# Side-chain preferences of a nanobody modelled against a Prunus HMA domain

An arginine, long and positively charged, projected from a helix at the site studied here, on an HMA domain-containing protein from Prunus. Nearby lay a methionine, a valine and the edge of a strand. The binder was a nanobody (VHH). Every structure and binding outcome came from computation, and none was measured.

Target sequence: MKQKITIEAQIQCDKCRSQAMKIAVAEDGVISVAFQGPNRDKMVITGDGVDAADMAKSLRKKLGYADLVSVEEITEKKA

Starting nanobody: QVQLVESGGGLVQAGGSLRLSCAASERTLNFPAMGWFRQAPGKEREFVAAIRWLFGTTDYADSVKGRFTISRDNNKNTISLQMNSLKPEDTAVYYCAATNLVRLTSDESEYDHWGQGTQVTVSS

Structure prediction before any mutation:
């Protein structure tokens, strides 16, 4: 199941972003990781079969704040 | 938003060495993977090397294996390409590129951010 996962987190500092990247890349099924937003407080992850709740829990444990903003299922178009 | 800047290019005799560096315009390079591509006059841009940010895993084009080494400089938050045993066919503009993909890729269409390039010229 392909997904787009958006997490808001405390990732404004260099070490915070490095830790967030390490956690995100370690989750099974992750395809891409980007940092976005004008305050660089958004992580956008795409993946296949990713446990978004587990990822958010791991991020929250390490960073102190992580909010799972959305999970969008990406489906192939039939047309 | 993010701009990549290459440096270290120049003119060198065949058999010589050069070291290229790539830095981001922002304080931190936070891409899962980065790489180098090159384009010789009249040719399509081709893959040279890539490195994963976190684990340092590398991949190289067959034409440069054993001669080129890609690395990351943790102190400067930059990546580098050490080019040894240079040949005239290595003459090209070298581009630094970054991708949000967590896997290594040699497909230039999968890289989201690009530098302006630095010229490397290898004379006989």
């Amino acid at each position: 199941m392909k997904q787009k996962i958006t997490i808001e987190a405390q990732i404004q500092c260099d070490k915070c972003r490095s830790q967030a990247m390490k956690i995100a890349v370690a989750e099974d099924g992750v395809i891409s990781v980007a940092f976005q937003g004008p305050n660089r407080d958004k992580m956008v992850i795409t993946g296949d079969g990713v446990d978004a709740a587990d990822m958010a829990k791991s991020l929250r444990k390490k960073l102190g704040y992580a909010d799972l903003v959305s999970v969008e299922e990406i489906t192939e178009k039939k047309a | 938003q993010v701009q990549l800047v290459e440096s270290g290019g120049g003119l060198v005799q065949a058999g010589g060495s050069l070291r290229l560096s790539c830095a981001a315009s922002e304080r931190t390079l936070n891409f899962p993977a980065m790489g180098w591509f090159r384009q010789a006059p009249g040719k399509e841009r081709e893959f040279v090397a890539a490195i994963r940010w976190l684990f340092g895993t590398t991949d190289y084009a067959d034409s440069v294996k054993g001669r080129f080494t890609i690395s990351r400089d943790n102190n400067k938050n930059t990546i580098s390409l050490q080019m040894n045993s240079l040949k005239p066919e290595d003459t090209a503009v070298y581009y630094c590129a970054a991708t949000n993909l967590v896997r290594l890729t040699s497909d230039e269409s999968e890289y989201d951010h690009w530098g302006q390039g630095t010229q490397v010229t290898v004379s006989s």

Residues were numbered sequentially along each chain, without an antibody numbering scheme. In the starting model, the nanobody's CDR1 loop met the target's Arg17, Met21 and Phe35, CDR2 rested on the helix, and CDR3 ran along the strand. Each variant was made from the running best and compared with it, and all mutations were in the binder.

## 1. Asn30 to Asp

Asn30, in CDR1, hydrogen-bonded to the target's Arg17 and lay against both that residue and Phe35. The prediction for Asn30 to Asp was a gain in binding, and this variant became the running best. Aspartate kept the packing and formed salt bridges with the target's Arg17 and Arg40. Nearly the same shape as asparagine, it probably benefited from placing a negative charge between the arginines.

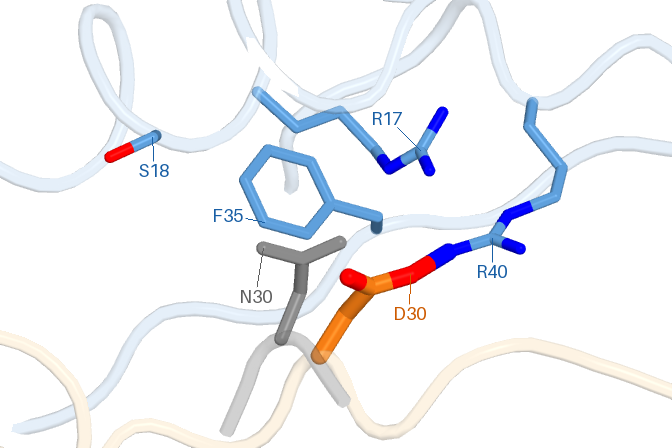
Asn30 to Asp, with the old side chain in gray, the new in orange, and the target's Arg17, Ser18, Phe35 and Arg40 in blue. The close-ups each come from a single predicted structure, whose polar contacts are dashed; the text goes by what most predictions agree on, which may be fewer bonds.

## 2. Val102 to Gln

Val102, in CDR3, nestled against the target's Val25, Val30, Ile31 and Ser32, sharing a backbone hydrogen bond with Ile31. The Gln variant was computed to be highly detrimental. It could not be placed reliably on the target, perhaps because a longer, polar side chain suited this largely hydrophobic niche poorly.

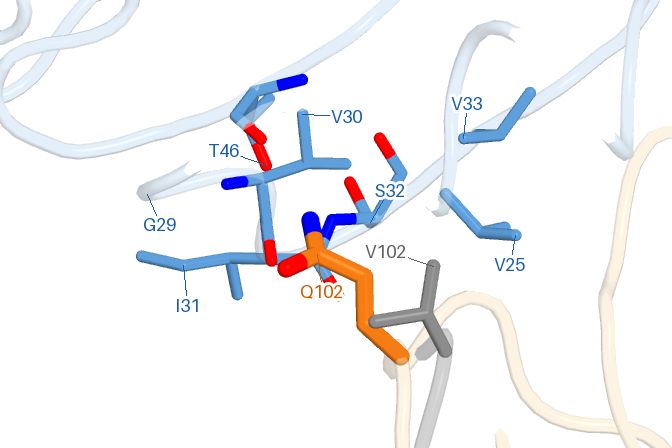
Val102 to Gln, laid onto the earlier pose beside the target's Val25, Val30, Ile31 and Ser32.

## 3. Leu54 to Val and Asn100 to Lys

Leu54, in CDR2, touched the target's Lys22 and Val25. Asn100, in CDR3, lay against the target's Val33 and Ala34 and bonded to Val33 backbone to backbone. Together, the mutations greatly weakened predicted binding. No dependable pose emerged, and this variant alone could not show which was responsible.

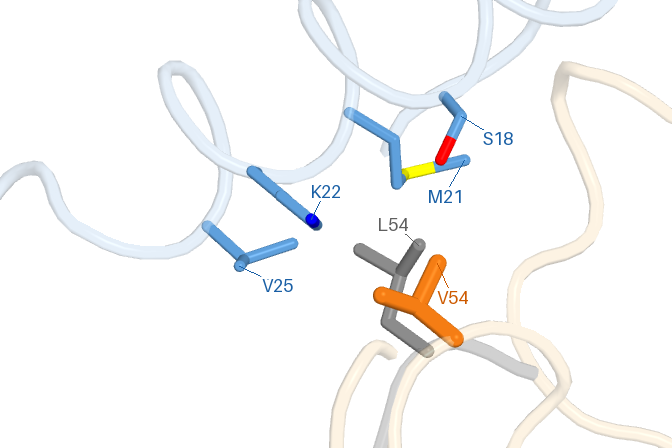
Leu54 to Val, laid onto the earlier pose beside the target's Met21, Lys22 and Val25.

## 4. Leu54 to Val

Leu54, resting on the target's Lys22 and Val25, was next mutated alone. Against the running best, this variant was predicted to be the stronger binder, and it was carried forward. Valine kept both contacts and added the target's Met21, although the binder's Asp30 stopped packing on Arg17. The shorter side chain probably sat more snugly on the helix. The result also implicated Lys100 in the preceding loss.

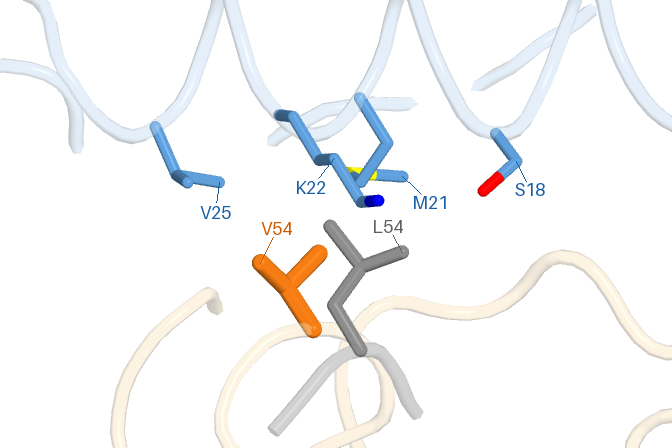
Leu54 to Val, beside the target's Ser18, Met21, Lys22 and Val25.

## 5. Asp30 to Asn and Val102 to Ala

Asp30 paired with the target's Arg17 and touched Phe35, while Val102 occupied the niche between helix and strand. With both mutated, modelled engagement fell far below that of the running best. Asn30 only hydrogen-bonded to the target's Ser18. Ala102 retained the backbone bond to Ile31 but packed against Val25 alone. The missing salt bridge and the underfilled niche could both have contributed.

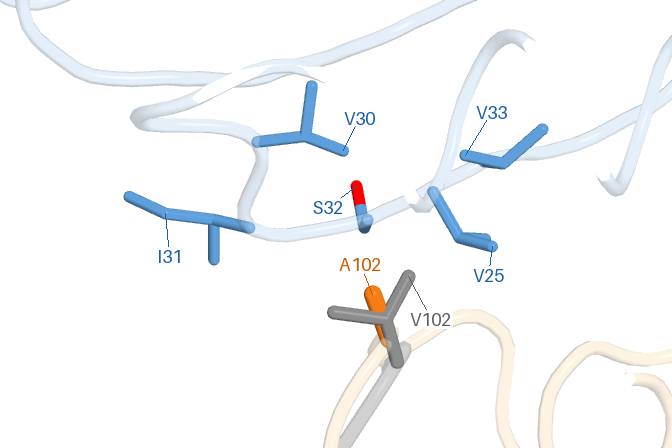
Val102 to Ala, beside the target's Val25, Val30, Ile31 and Ser32.

## 6. Asp30 to Ala

Asp30, with its salt bridge to the target's Arg17 and its contact with Phe35, was here changed alone. The prediction for Asp30 to Ala was a loss. Alanine merely grazed the target's Met21 and Phe35, and a new contact between the binder's Leu29 and the target's Arg40 apparently did not compensate. This supported the inference that charge mattered at position 30.

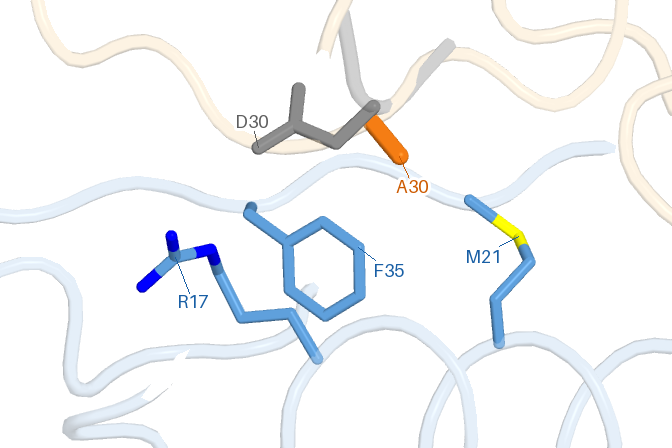
Asp30 to Ala, beside the target's Arg17, Met21 and Phe35.

## 7. Pro32 to Ile and Leu101 to Phe

Pro32, in CDR1, rested on the target's Met21, and Leu101, in CDR3, on its Ile31. The double variant was computed to be severely detrimental, with no trustworthy arrangement of the complex. Losing proline's rigidity could have loosened CDR1, or phenylalanine could have crowded the strand, but the two effects were not separated.

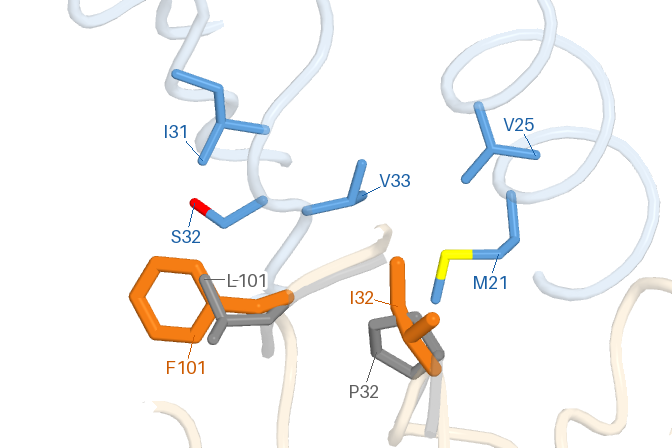
Pro32 to Ile and Leu101 to Phe, near the target's Met21, Val25 and Ile31.

## 8. Thr28 to Ser and Phe55 to Tyr

Thr28, in CDR1, hydrogen-bonded to the target's Asp14 and Arg17, and Phe55, in CDR2, lay against its Val25. The pair strengthened predicted binding and entered the running best. Serine preserved both hydrogen bonds, tyrosine only brushed Val25, and the binder's Asp30 regained its packing on Arg17. Removing threonine's methyl group may have let CDR1 settle closer, but neither mutation could be credited individually.

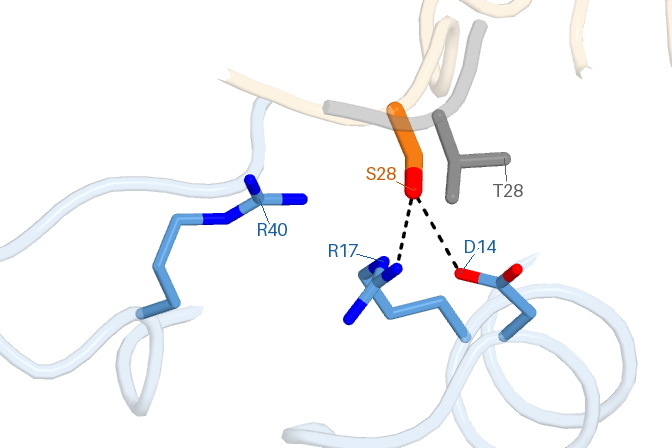
Thr28 to Ser, beside the target's Asp14, Arg17 and Arg40.

## 9. Leu29 to Val

Leu29, in CDR1, had no lasting contact with the target. Compared with the running best, the Val variant was expected to be the weaker binder. Valine skimmed the target's Arg17 and Arg40. The binder's Ser28 exchanged its hydrogen bond to Arg17 for one involving backbone, and its Trp53 lost contact with that arginine. Leucine had probably helped shape the loop for its neighbors.

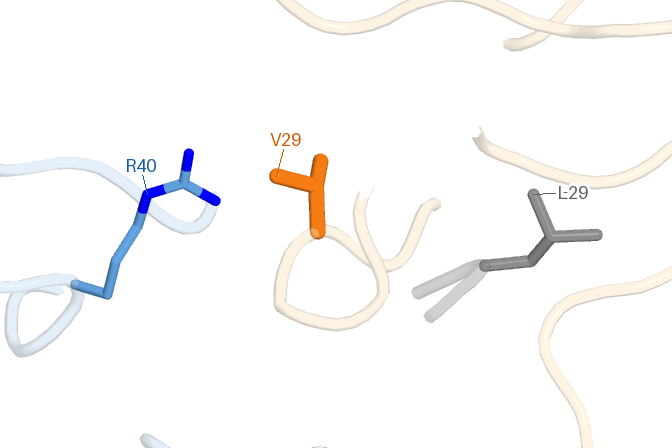
Leu29 to Val near the target's Arg40, with the old binder laid onto the new pose.

## 10. Ser28 to Asn and Asp30 to Tyr

Ser28 hydrogen-bonded to the target's Asp14 and Arg17, while Asp30 packed on Arg17 and Phe35 and formed salt bridges with Arg17 and Arg40. Changing both sharply reduced modelled engagement. Asn28 made only glancing contacts with the target's Arg17, Phe35, Gly37 and Pro38, and Tyr30 lay against Arg17, Met21 and Phe35. Packing apparently could not replace the polar network the original pair had supplied.

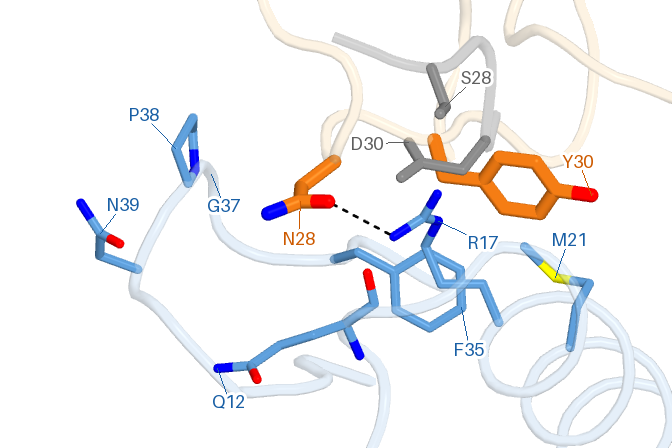
Ser28 to Asn and Asp30 to Tyr, near the target's Arg17, Met21, Phe35, Gly37 and Pro38.

## 11. Asn100 to Phe

Asn100 lay along the target's Val33 and Ala34, with a backbone bond to Val33. The prediction for Asn100 to Phe was a large loss. Phenylalanine kept that bond but packed only on Ala34. In CDR1, Ser28 lost its hydrogen bonds to the target's Asp14 and Arg17, and Asp30 its packing on Arg17. The bulky ring may have shifted the binder's seating.

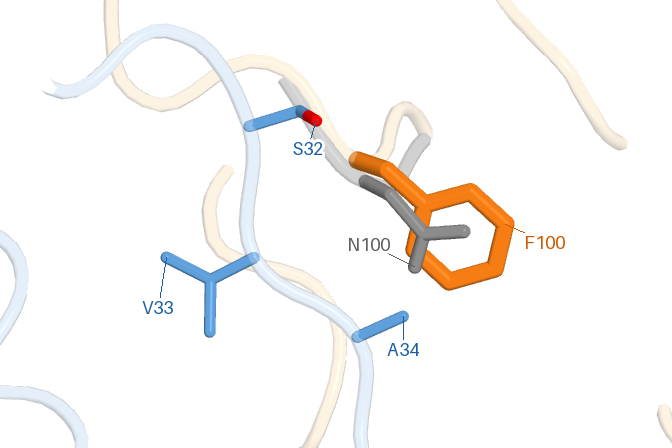
Asn100 to Phe, beside the target's Ser32, Val33 and Ala34.

## 12. Leu29 to Val and Glu110 to Asp

Neither Leu29 nor Glu110, in CDR3, touched the target consistently. The combination was computed to be strongly detrimental. Val29 brought the same rearrangements around the target's Arg17 as before, and the binder's Ser28 also lost its bond to Asp14. The deeper loss suggested an added cost from Asp110, but that residue stayed clear of the target, leaving the mechanism unexplained.

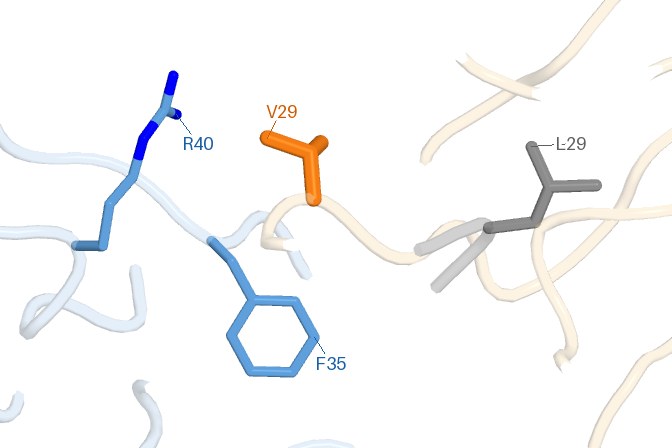
Leu29 to Val near the target's Phe35 and Arg40, with the old binder laid onto the new pose.

## 13. Thr57 to Asp

Thr57, in CDR2, stood away from the target. Its mutation to Asp weakened predicted binding. Aspartate likewise made no steady contact, but the binder's Trp53 came away from the target's Arg17, Ser18 and Met21. The substitution may have disturbed the loop that presented this tryptophan.

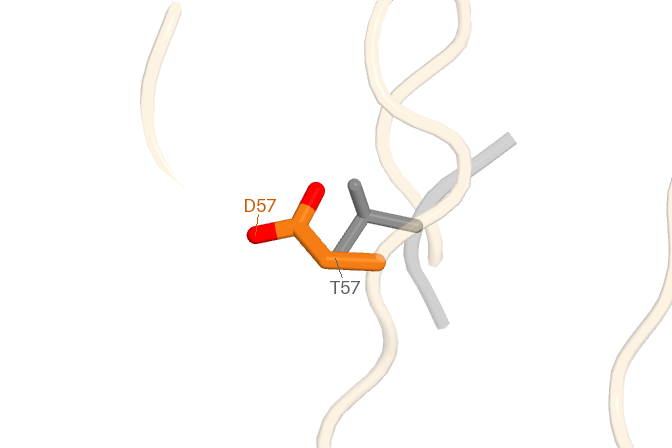
Thr57 to Asp, with no target residue close enough to be drawn.

## 14. Ala33 to Gly

The binder's Ala33, in CDR1, had no persistent target contact. Relative to the running best, the Gly variant was predicted to bind less well. Glycine gained no contact, and the interface offered no explanation, although added backbone flexibility was one possibility.

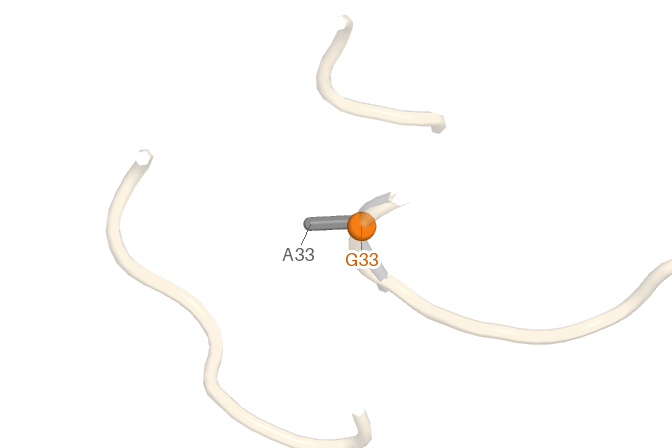
Ala33 to Gly, with no target residue near enough to be shown.

## 15. Val54 to Leu and Asn100 to Phe

Val54 covered the target's Met21, Lys22 and Val25, and Asn100 lay along its Val33 and Ala34. With both replaced, modelled engagement dropped steeply. Leu54 reached only Val25. Phe100 preserved asparagine's contacts this time, yet the binder's Ser28 and Asp30 suffered the same losses as with Phe100 alone, again suggesting an effect at a distance. A salt bridge from the binder's Arg27 to Asp14 and a contact from its Trp53 to Lys22 did not compensate. Each substitution had also been the less favored option when compared singly.

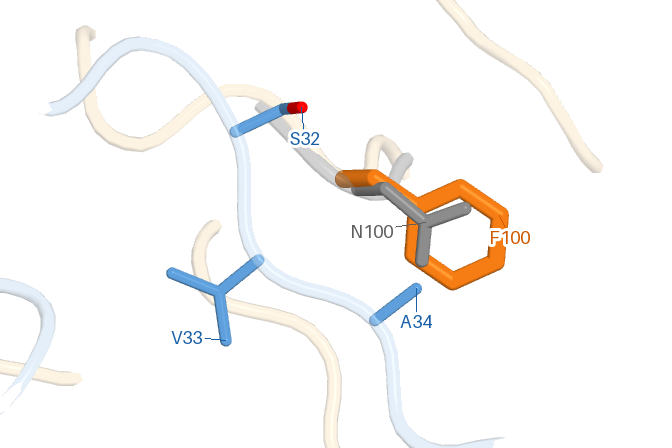
Asn100 to Phe in the double variant, beside the target's Ser32, Val33 and Ala34.

## 16. Val102 to Leu

Val102 remained seated against the target's Val25, Val30, Ile31 and Ser32. The prediction for Val102 to Leu was a large loss, and no reliable pose was obtained. Because leucine is also hydrophobic, the niche appeared to select for size and shape, consistent with the glutamine and alanine variants.

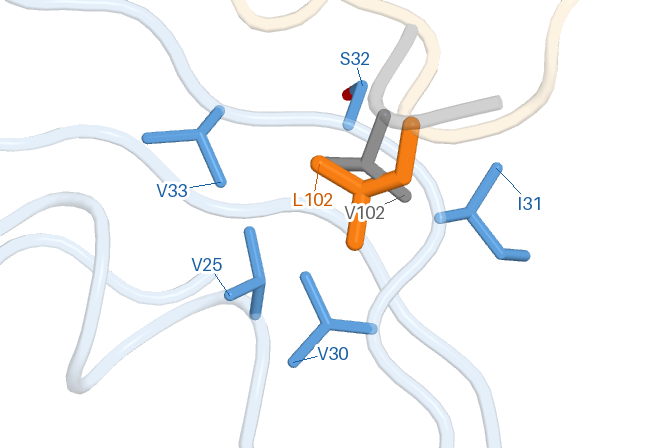
Val102 to Leu, beside the target's Val25, Val30, Ile31 and Ser32.

## The final design and the target's preferences

The best design overall was variant 8, carrying Thr28 to Ser, Asn30 to Asp, Leu54 to Val and Phe55 to Tyr. Its interface was modelled with confidence, and it was predicted to bind far better than the starting nanobody.

Final nanobody: QVQLVESGGGLVQAGGSLRLSCAASERSLDFPAMGWFRQAPGKEREFVAAIRWVYGTTDYADSVKGRFTISRDNNKNTISLQMNSLKPEDTAVYYCAATNLVRLTSDESEYDHWGQGTQVTVSS

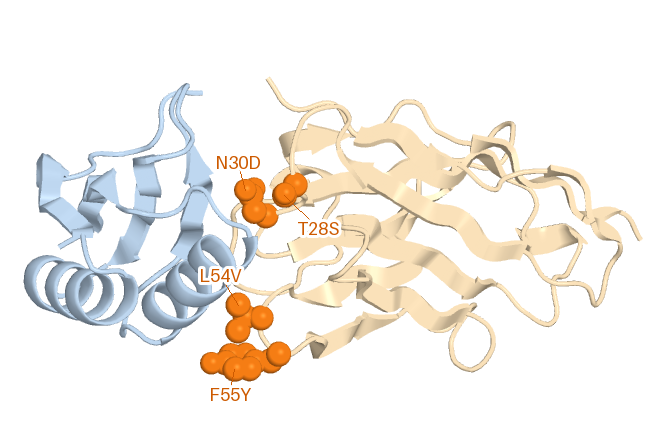
The final complex, with the target in pale blue, the binder in pale orange and the side chains that differ from the start as orange spheres.

At the target's charged patch, the predictions favored aspartate at binder position 30, pairing with Arg17 and Arg40, and a small hydroxyl side chain at 28, bonding to Asp14 and Arg17. The framework's Asn77 also bonded to Asp14. Along the helix, they favored compact valine at 54, with the binder's Pro32 and Trp53 also covering the target's Met21. On the strand, they favored asparagine at 100 and valine at 102, whose backbones bonded to the target's Val33 and Ile31.

The predictions argued against removing the charge at binder position 30, placing phenylalanine or probably lysine at 100, and making 102 longer or probably smaller. They also favored keeping the binder's Leu29, Ala33 and Thr57, which lacked steady target contacts but may have held the loops in shape.